Single-residue swaps in a minibinder against a Caudoviricetes KOW domain-containing protein

The starting design was a helical minibinder of 67 residues, modelled against a KOW domain-containing protein from Caudoviricetes. All structures and outcomes described here were computed, and no affinity was measured.

Target sequence: MTKFKTGDRVVVARGSNAKLGCKGEVTHYGSVQGTVFVLLDGDTPNNLRWFYEESLDLLVDTPETAPFNLCPKQLAVLEAATELSEARIKFEKALDALNNKQ

Starting binder sequence: SRIRRMIRNARRIARLVPDLRQDAIALINQLKEISEDSPDFEMQARFFRRLMPLARRKLREQLAANN

In silico complex, binder last:
Amino acid sequence: MTKFKTGDRVVVARGSNAKLGCKGEVTHYGSVQGTVFVLLDGDTPNNLRWFYEESLDLLVDTPETAPFNLCPKQLAVLEAATELSEARIKFEKALDALNNKQ
Amino acid sequence: SRIRRMIRNARRIARLVPDLRQDAIALINQLKEISEDSPDFEMQARFFRRLMPLARRKLREQLAANN
């Protein structure tokens, strides 16, 4: 059972001072048990970095990350935005795969 | 130094063990970014300590397959 899957948006939440707070996309699990390869935002695809699973949190894409006192309608919008963001990431990955014909 | 030694061993893994090449190259690159007094050093060392037994096992399997 794996905590993450390919395409998940994550943030380095602990365990790495150098990359603390950095965001990225999970590519695959490493051969060392419990490690996950992540393409950090701004890195090239040939510069994947490993992190332990416990260092990463799943990133929920919201309009802002600041806490709010939200009513149920506002919570529904944020949940829908998360679903839309996940679908867009999946679509953009498919486009990148199609366009990455060298 | 401990970092130099780990990098040297990871380079050998990348050459000799195709199944672990990506893991070894990533470790090399991440080790080059730090020093031994870095707070991140122990996480890299832990990764190295787990990689070495896996590499030894893979090498034994490769040698057995050639017999």

The binder sat on the target through its second and third helices. Helix 2 lay against the target's strand residues His28, Phe37, Arg49 and Trp50. Helix 3 also touched Trp50, along with Thr35 and Tyr52, and ran between two target loops, one carrying Ser16 to Ala18 and the other Ser31 and Val32. Each design below made one swap in the parent, meaning the best design up to that point, and was compared with it.

Design 1. D40T changed the binder's Asp40, at the start of helix 3, which rested against target Ser16 and Asn17 and hydrogen-bonded to the backbone of Asn17 and Ala18. The design underperformed the parent in silico by a wide margin and could not be placed reliably on the target. A carboxylate is well suited to accepting hydrogen bonds from successive backbone amides, which threonine's lone hydroxyl probably could not match.

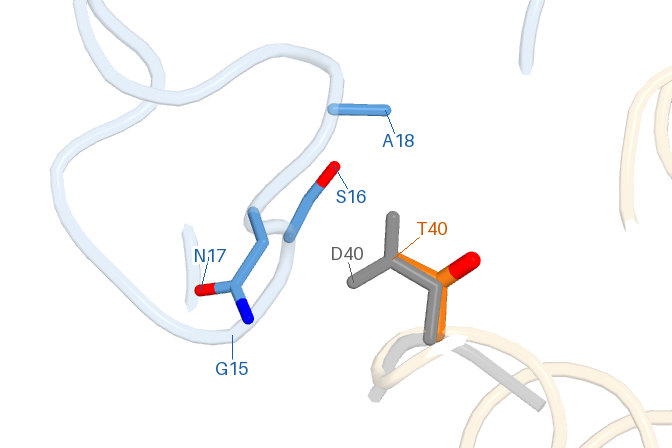
D40T overlaid on the parent's pose near target Ser16, Asn17 and Ala18, with the old side chain gray, the new one orange and target residues blue. Each close-up shows one of several predicted models, with close polar atoms joined by dashes; the text follows the consensus of the predictions, so the two can differ.

Design 2. Q30M replaced Gln30 of helix 2, which lay against target Arg49 and Trp50 and hydrogen-bonded to both the backbone and side chain of the latter. Predicted binding was far worse, and the position of the binder became uncertain. Methionine has similar reach but no amide, suggesting that this site needed hydrogen bonding as well as bulk.

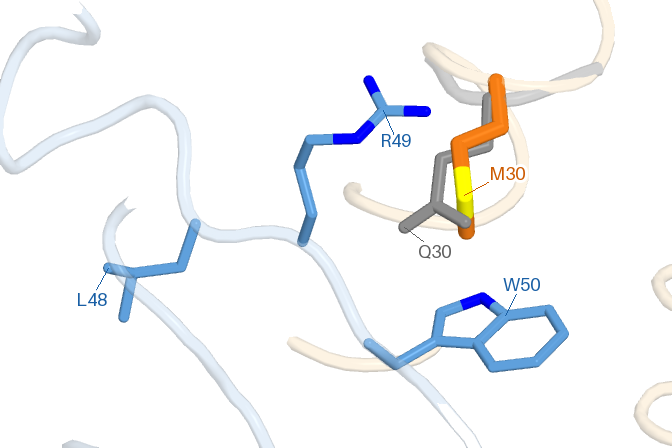
Q30M overlaid on the parent's pose, with target Leu48, Arg49 and Trp50.

Design 3. L54Y altered Leu54, a helix 3 residue in contact with target Ser31. The design was predicted to bind much worse, and no dependable complex emerged. A long, rigid aromatic side chain may have been too large to fit beside this loop.

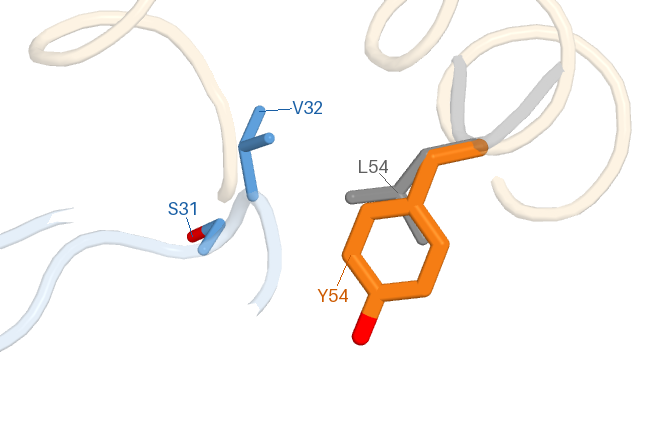
L54Y overlaid on the parent's pose, beside target Ser31 and Val32.

Design 4. In R50Y, tyrosine took the place of Arg50, which leaned from helix 3 onto target Val32. This design underperformed heavily in silico, leaving the binding mode unresolved. Arginine can lay its flexible stem on a valine while keeping its charge in solvent. The swap removed both flexibility and charge, and either loss could have mattered.

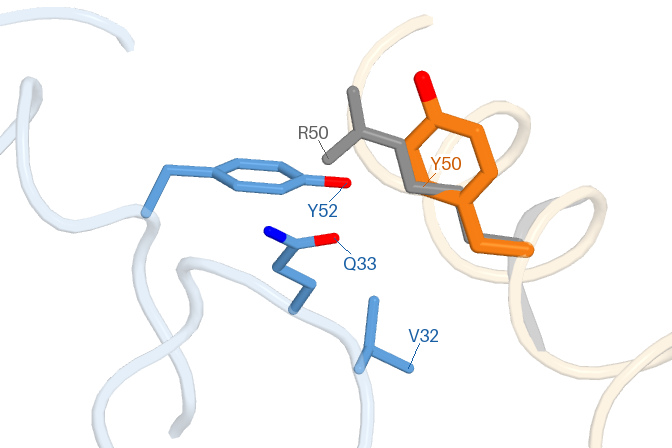
R50Y shown with target Val32, Gln33 and Tyr52.

Design 5. E33W exchanged Glu33 of helix 2, the salt-bridge partner of target Arg49. Binding was predicted to be far worse, with no trustworthy placement of the binder. Although tryptophan can stack against arginine, it cannot balance the charge, so the lost ion pair and the added bulk were both plausible causes.

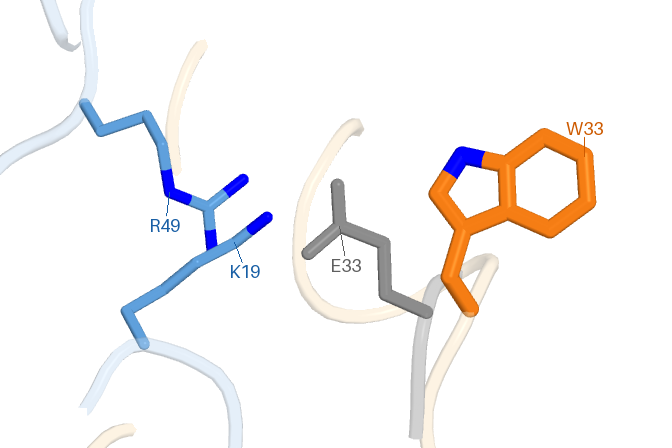
E33W overlaid on the parent's pose, near target Lys19 and Arg49.

Design 6. L51Y changed Leu51, another helix 3 residue lying against target Val32. The design fell far behind the parent in silico, and its docking was unreliable. Leucine and valine make a compact nonpolar pair, which a larger ring with a polar tip may have pushed apart.

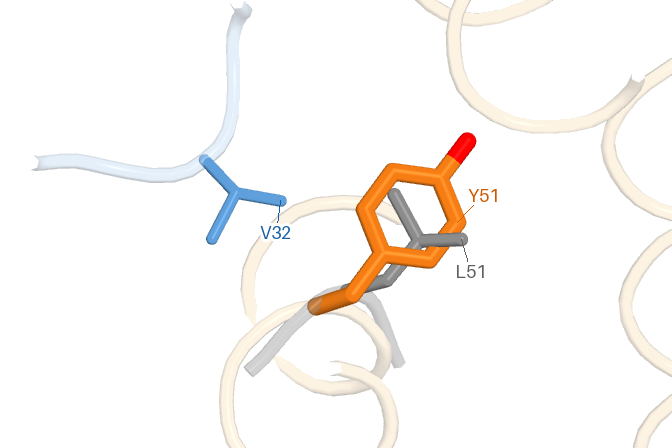
L51Y overlaid on the parent's pose, next to target Val32.

Design 7. Q22D shortened Gln22, early in helix 2, which hydrogen-bonded to target His28 and rested on Phe37. The design was predicted to bind worse. Asp22 made no bond to His28 and only grazed Phe37. A short, charged group was probably a poor neighbor for the aromatic ring, since it would give up some hydration for little contact in return.

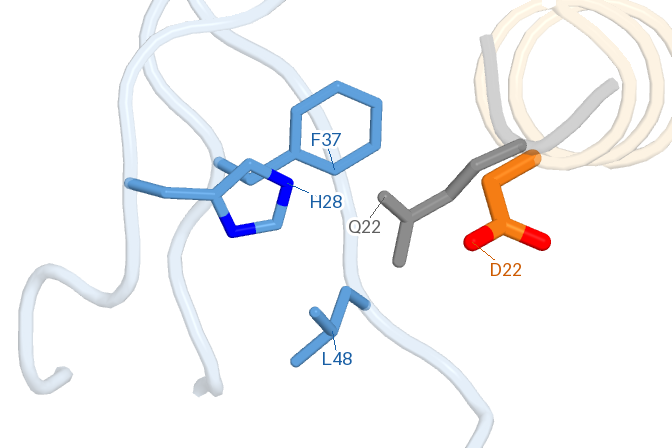
Q22D shown with target His28, Phe37 and Leu48.

Design 8. R46V replaced Arg46 of helix 3, which lay on target Tyr52 and formed a salt bridge with Glu54. The design underperformed sharply in silico and yielded no credible arrangement of the two chains. Valine offers no polar group to either target residue, and its branching is unfavorable in a helix, so both effects may have contributed.

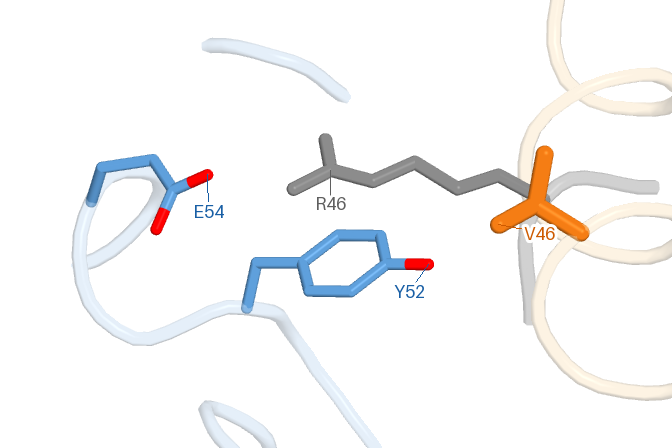
R46V shown with target Tyr52 and Glu54.

Design 9. Q30V returned to the binder's Gln30, with its contact to target Arg49 and hydrogen bonds to Trp50. Far worse binding was predicted, and the complex was poorly defined. Valine and methionine differ in length and shape but both lack the amide, which strengthened the inference that the hydrogen bonding mattered.

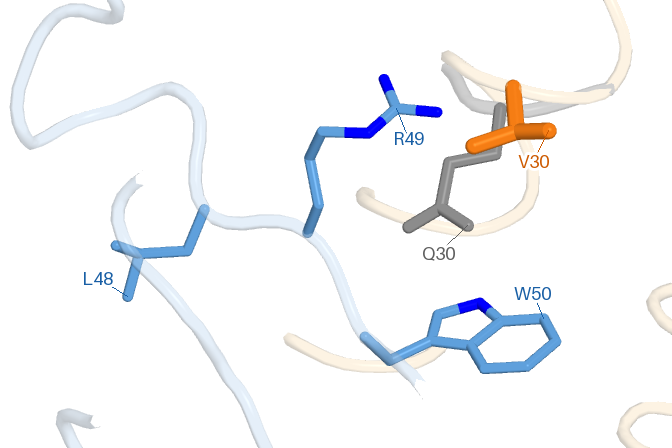
Q30V overlaid on the parent's pose, with target Leu48, Arg49 and Trp50.

Design 10. L20M altered Leu20, in the loop before helix 2, which only brushed target Ser31. The design performed about the same as the parent in silico and was not kept. Met20 made fuller contact with Ser31, but extra nonpolar contact with a small polar residue apparently added little.

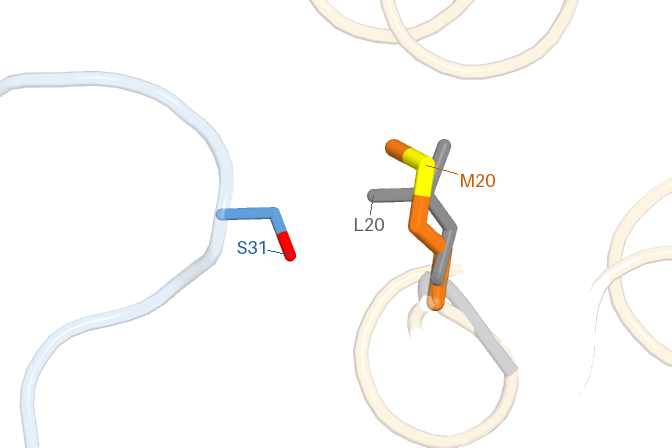
L20M shown beside target Ser31.

Design 11. Q22L placed leucine at the binder's position 22, where glutamine hydrogen-bonded to target His28 and touched Phe37. The design outperformed the parent in silico and became the new parent. Leu22 lost the hydrogen bond and touched both rings only lightly, so the contacts did not explain the gain. Leucine favors helices more than glutamine does, and much more than aspartate, so it may have steadied helix 2.

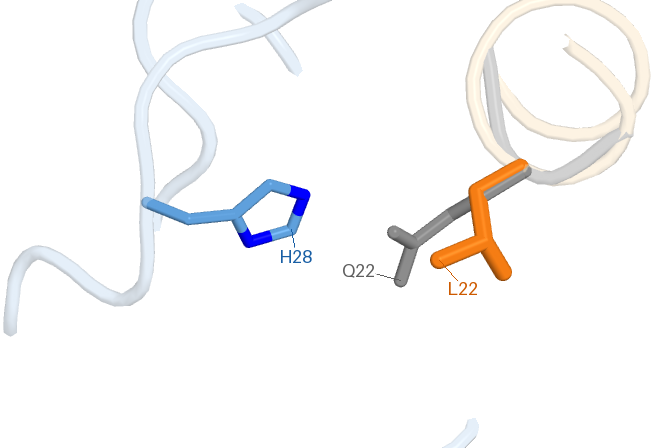
Q22L near target His28, with the earlier binder overlaid on the new pose.

Design 12. L27K, made in the Q22L parent, changed Leu27 of helix 2, which had only marginal contact with target Trp50. The design was predicted to bind far worse and had no well-defined position on the target. So small a contact hardly accounted for this. Leu27 may have helped hold the binder's helices together, a role poorly suited to a charged lysine.

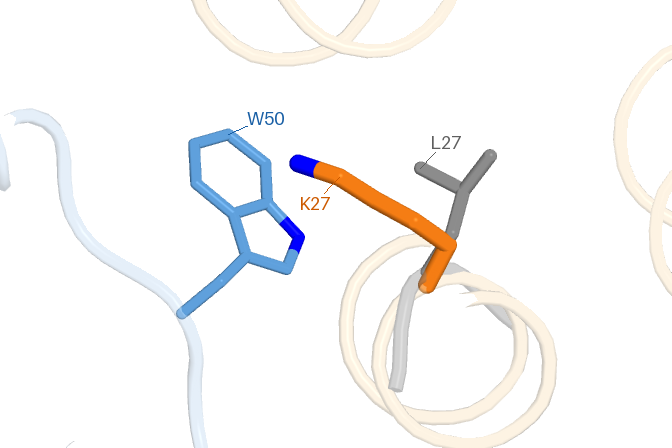
L27K overlaid on the parent's pose, near target Trp50.

Design 13. F47W enlarged Phe47, which extended from helix 3 to target Val32, Thr35 and Trp50, with a backbone hydrogen bond to Tyr52 in the starting model. In silico, the design underperformed by a large margin, and its placement was doubtful. The larger indole probably did not fit the space that the phenyl ring had filled.

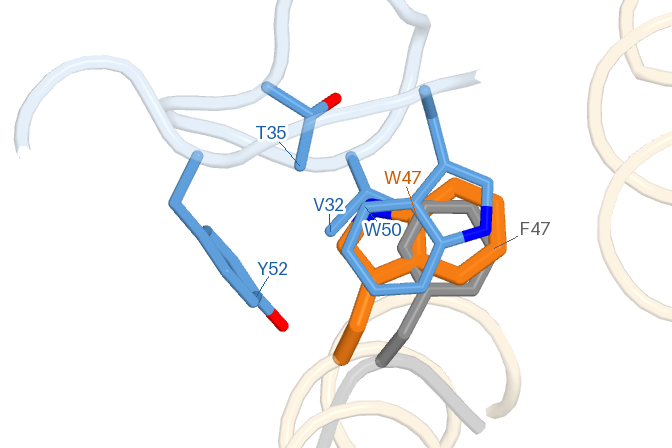
F47W overlaid on the parent's pose, among target Val32, Thr35, Trp50 and Tyr52.

Design 14. F47N put a small polar residue in place of the same phenylalanine, between target Val32, Thr35 and Trp50. Predicted binding was again much worse, without a reliable model of the complex. Asparagine would likely leave this largely nonpolar patch underfilled while placing an amide against it.

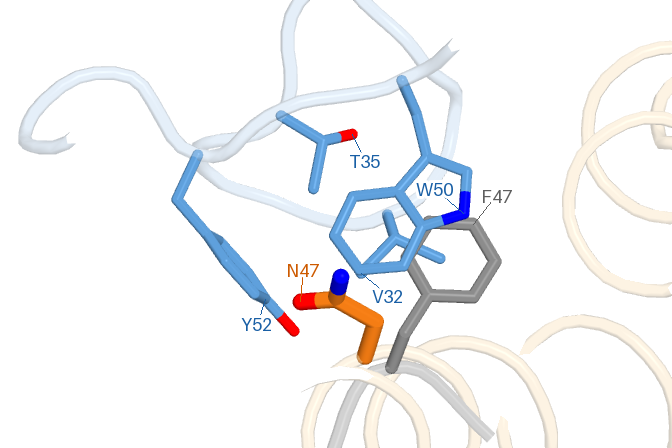
F47N overlaid on the parent's pose, among target Val32, Thr35, Trp50 and Tyr52.

Design 15. R46D reversed the charge of the binder's Arg46, which in this parent lay on target Tyr52 but no longer paired with Glu54. The design was predicted to bind better and became the parent, carrying Q22L/R46D. Asp46 hydrogen-bonded to Tyr52, and the binder's Gln44 gained a hydrogen bond to target Trp50. These bonds plausibly explained the gain. Taken with R46V, the result suggested that the position needed a polar partner for this part of the target, though not necessarily a positive one.

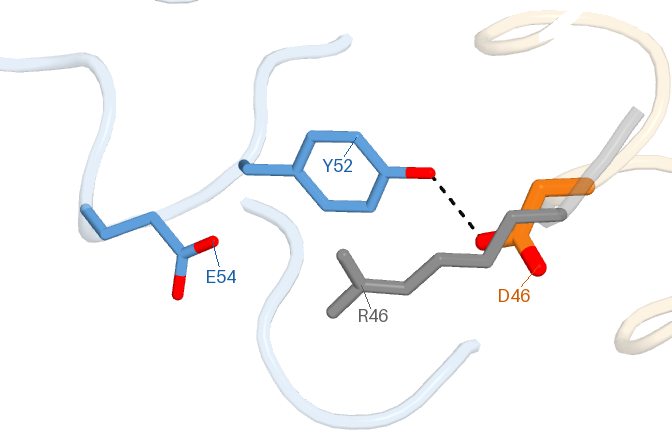
R46D shown with target Tyr52 and Glu54.

Design 16. F47L, made in the Q22L/R46D parent, substituted an aliphatic side chain for the ring that contacted target Val32, Thr35 and Trp50. The design underperformed greatly in silico and could not be docked with any certainty. Nonpolar character alone seemed insufficient. Together with the tryptophan and asparagine swaps, this pointed to a need for phenylalanine's size and flat shape.

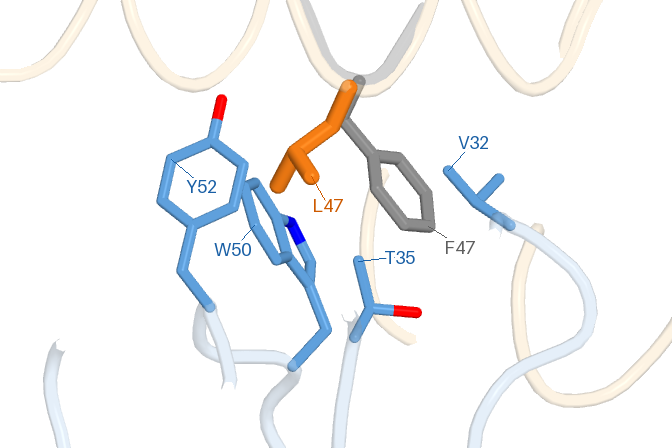
F47L overlaid on the parent's pose, among target Val32, Thr35, Trp50 and Tyr52.

Design 17. A26G removed the methyl group of Ala26, which sat in helix 2 against target Phe37. The design was predicted to bind far worse. Gly26 retained only faint contact with Phe37 and Leu48. The swap probably cost a close fit against the ring, and glycine's flexibility may also have loosened the helix.

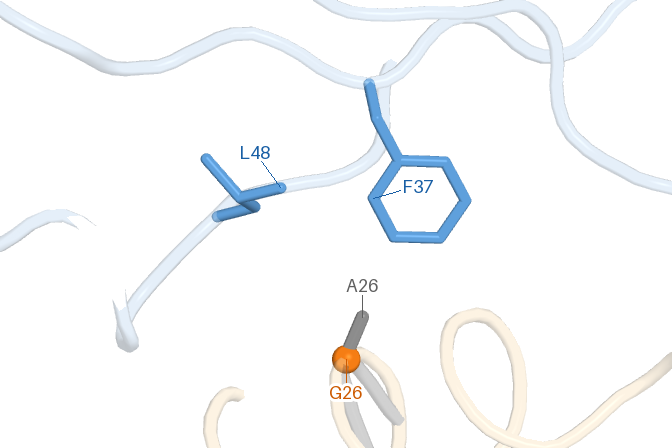
A26G near target Phe37 and Leu48, with the earlier binder overlaid on the new pose.

Design 18. Q30M was tested in the Q22L/R46D parent, where Gln30 still touched target Arg49 and Trp50 and hydrogen-bonded to the Trp50 backbone. The design underperformed this parent severely in silico, and no convincing complex was obtained. The bond to the target backbone, which methionine cannot replace, was the likely common factor in all the swaps at this position.

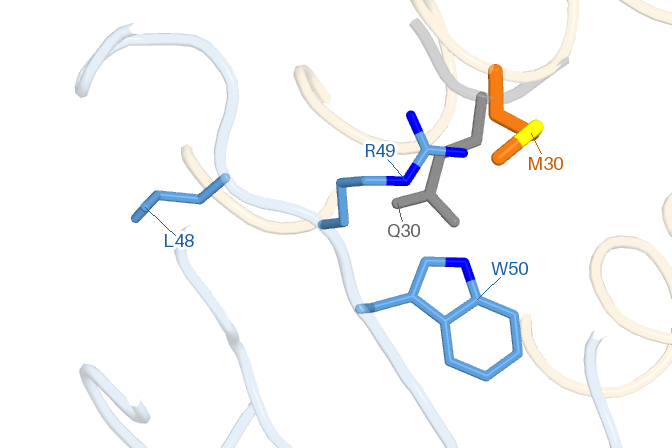
Q30M overlaid on the Q22L/R46D parent's pose, with target Leu48, Arg49 and Trp50.

The best design overall was design 15, Q22L/R46D. It had a confidently modelled interface and was predicted to bind far better than the starting design.

Final binder sequence: SRIRRMIRNARRIARLVPDLRLDAIALINQLKEISEDSPDFEMQADFFRRLMPLARRKLREQLAANN

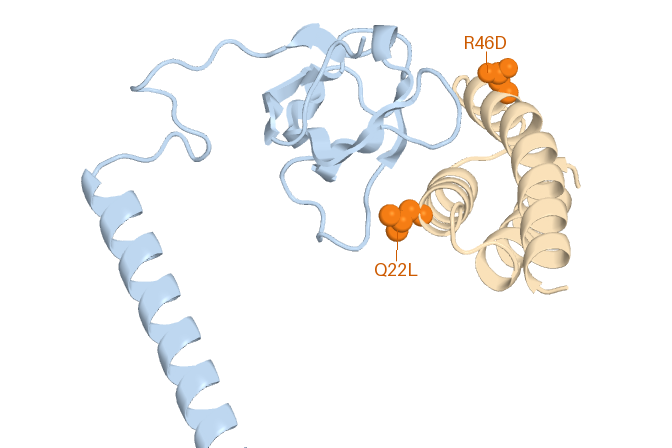
The final complex, with the target pale blue, the binder pale orange and the side chains changed by Q22L/R46D as orange spheres.

For this target, the predictions favored a closely fitted nonpolar center flanked by specific polar contacts. At the center, the binder's Phe47 met target Val32, Thr35 and Trp50, while Leu51, Leu54 and the stem of Arg50 covered Val32, and Ala26 lay on Phe37. The favored polar groups were an amide at binder position 30 for the Trp50 backbone and carboxylates at 40 for the Asn17 and Ala18 backbone, at 33 for Arg49 and at 46 for Tyr52. Leucine was preferred at 22 and 27, possibly for the sake of the binder's own fold. The binder's Asp23, Pro39, Met43 and Gln44 also contacted the target but were never varied.

The predictions argued against tyrosine beside the Ser31 and Val32 loop, against larger, smaller or polar substitutes for Phe47, and against glycine at 26, aspartate at 22, lysine at 27 or threonine at 40. They also disfavored trading the polar side chains at 30, 33 and 46 for nonpolar ones.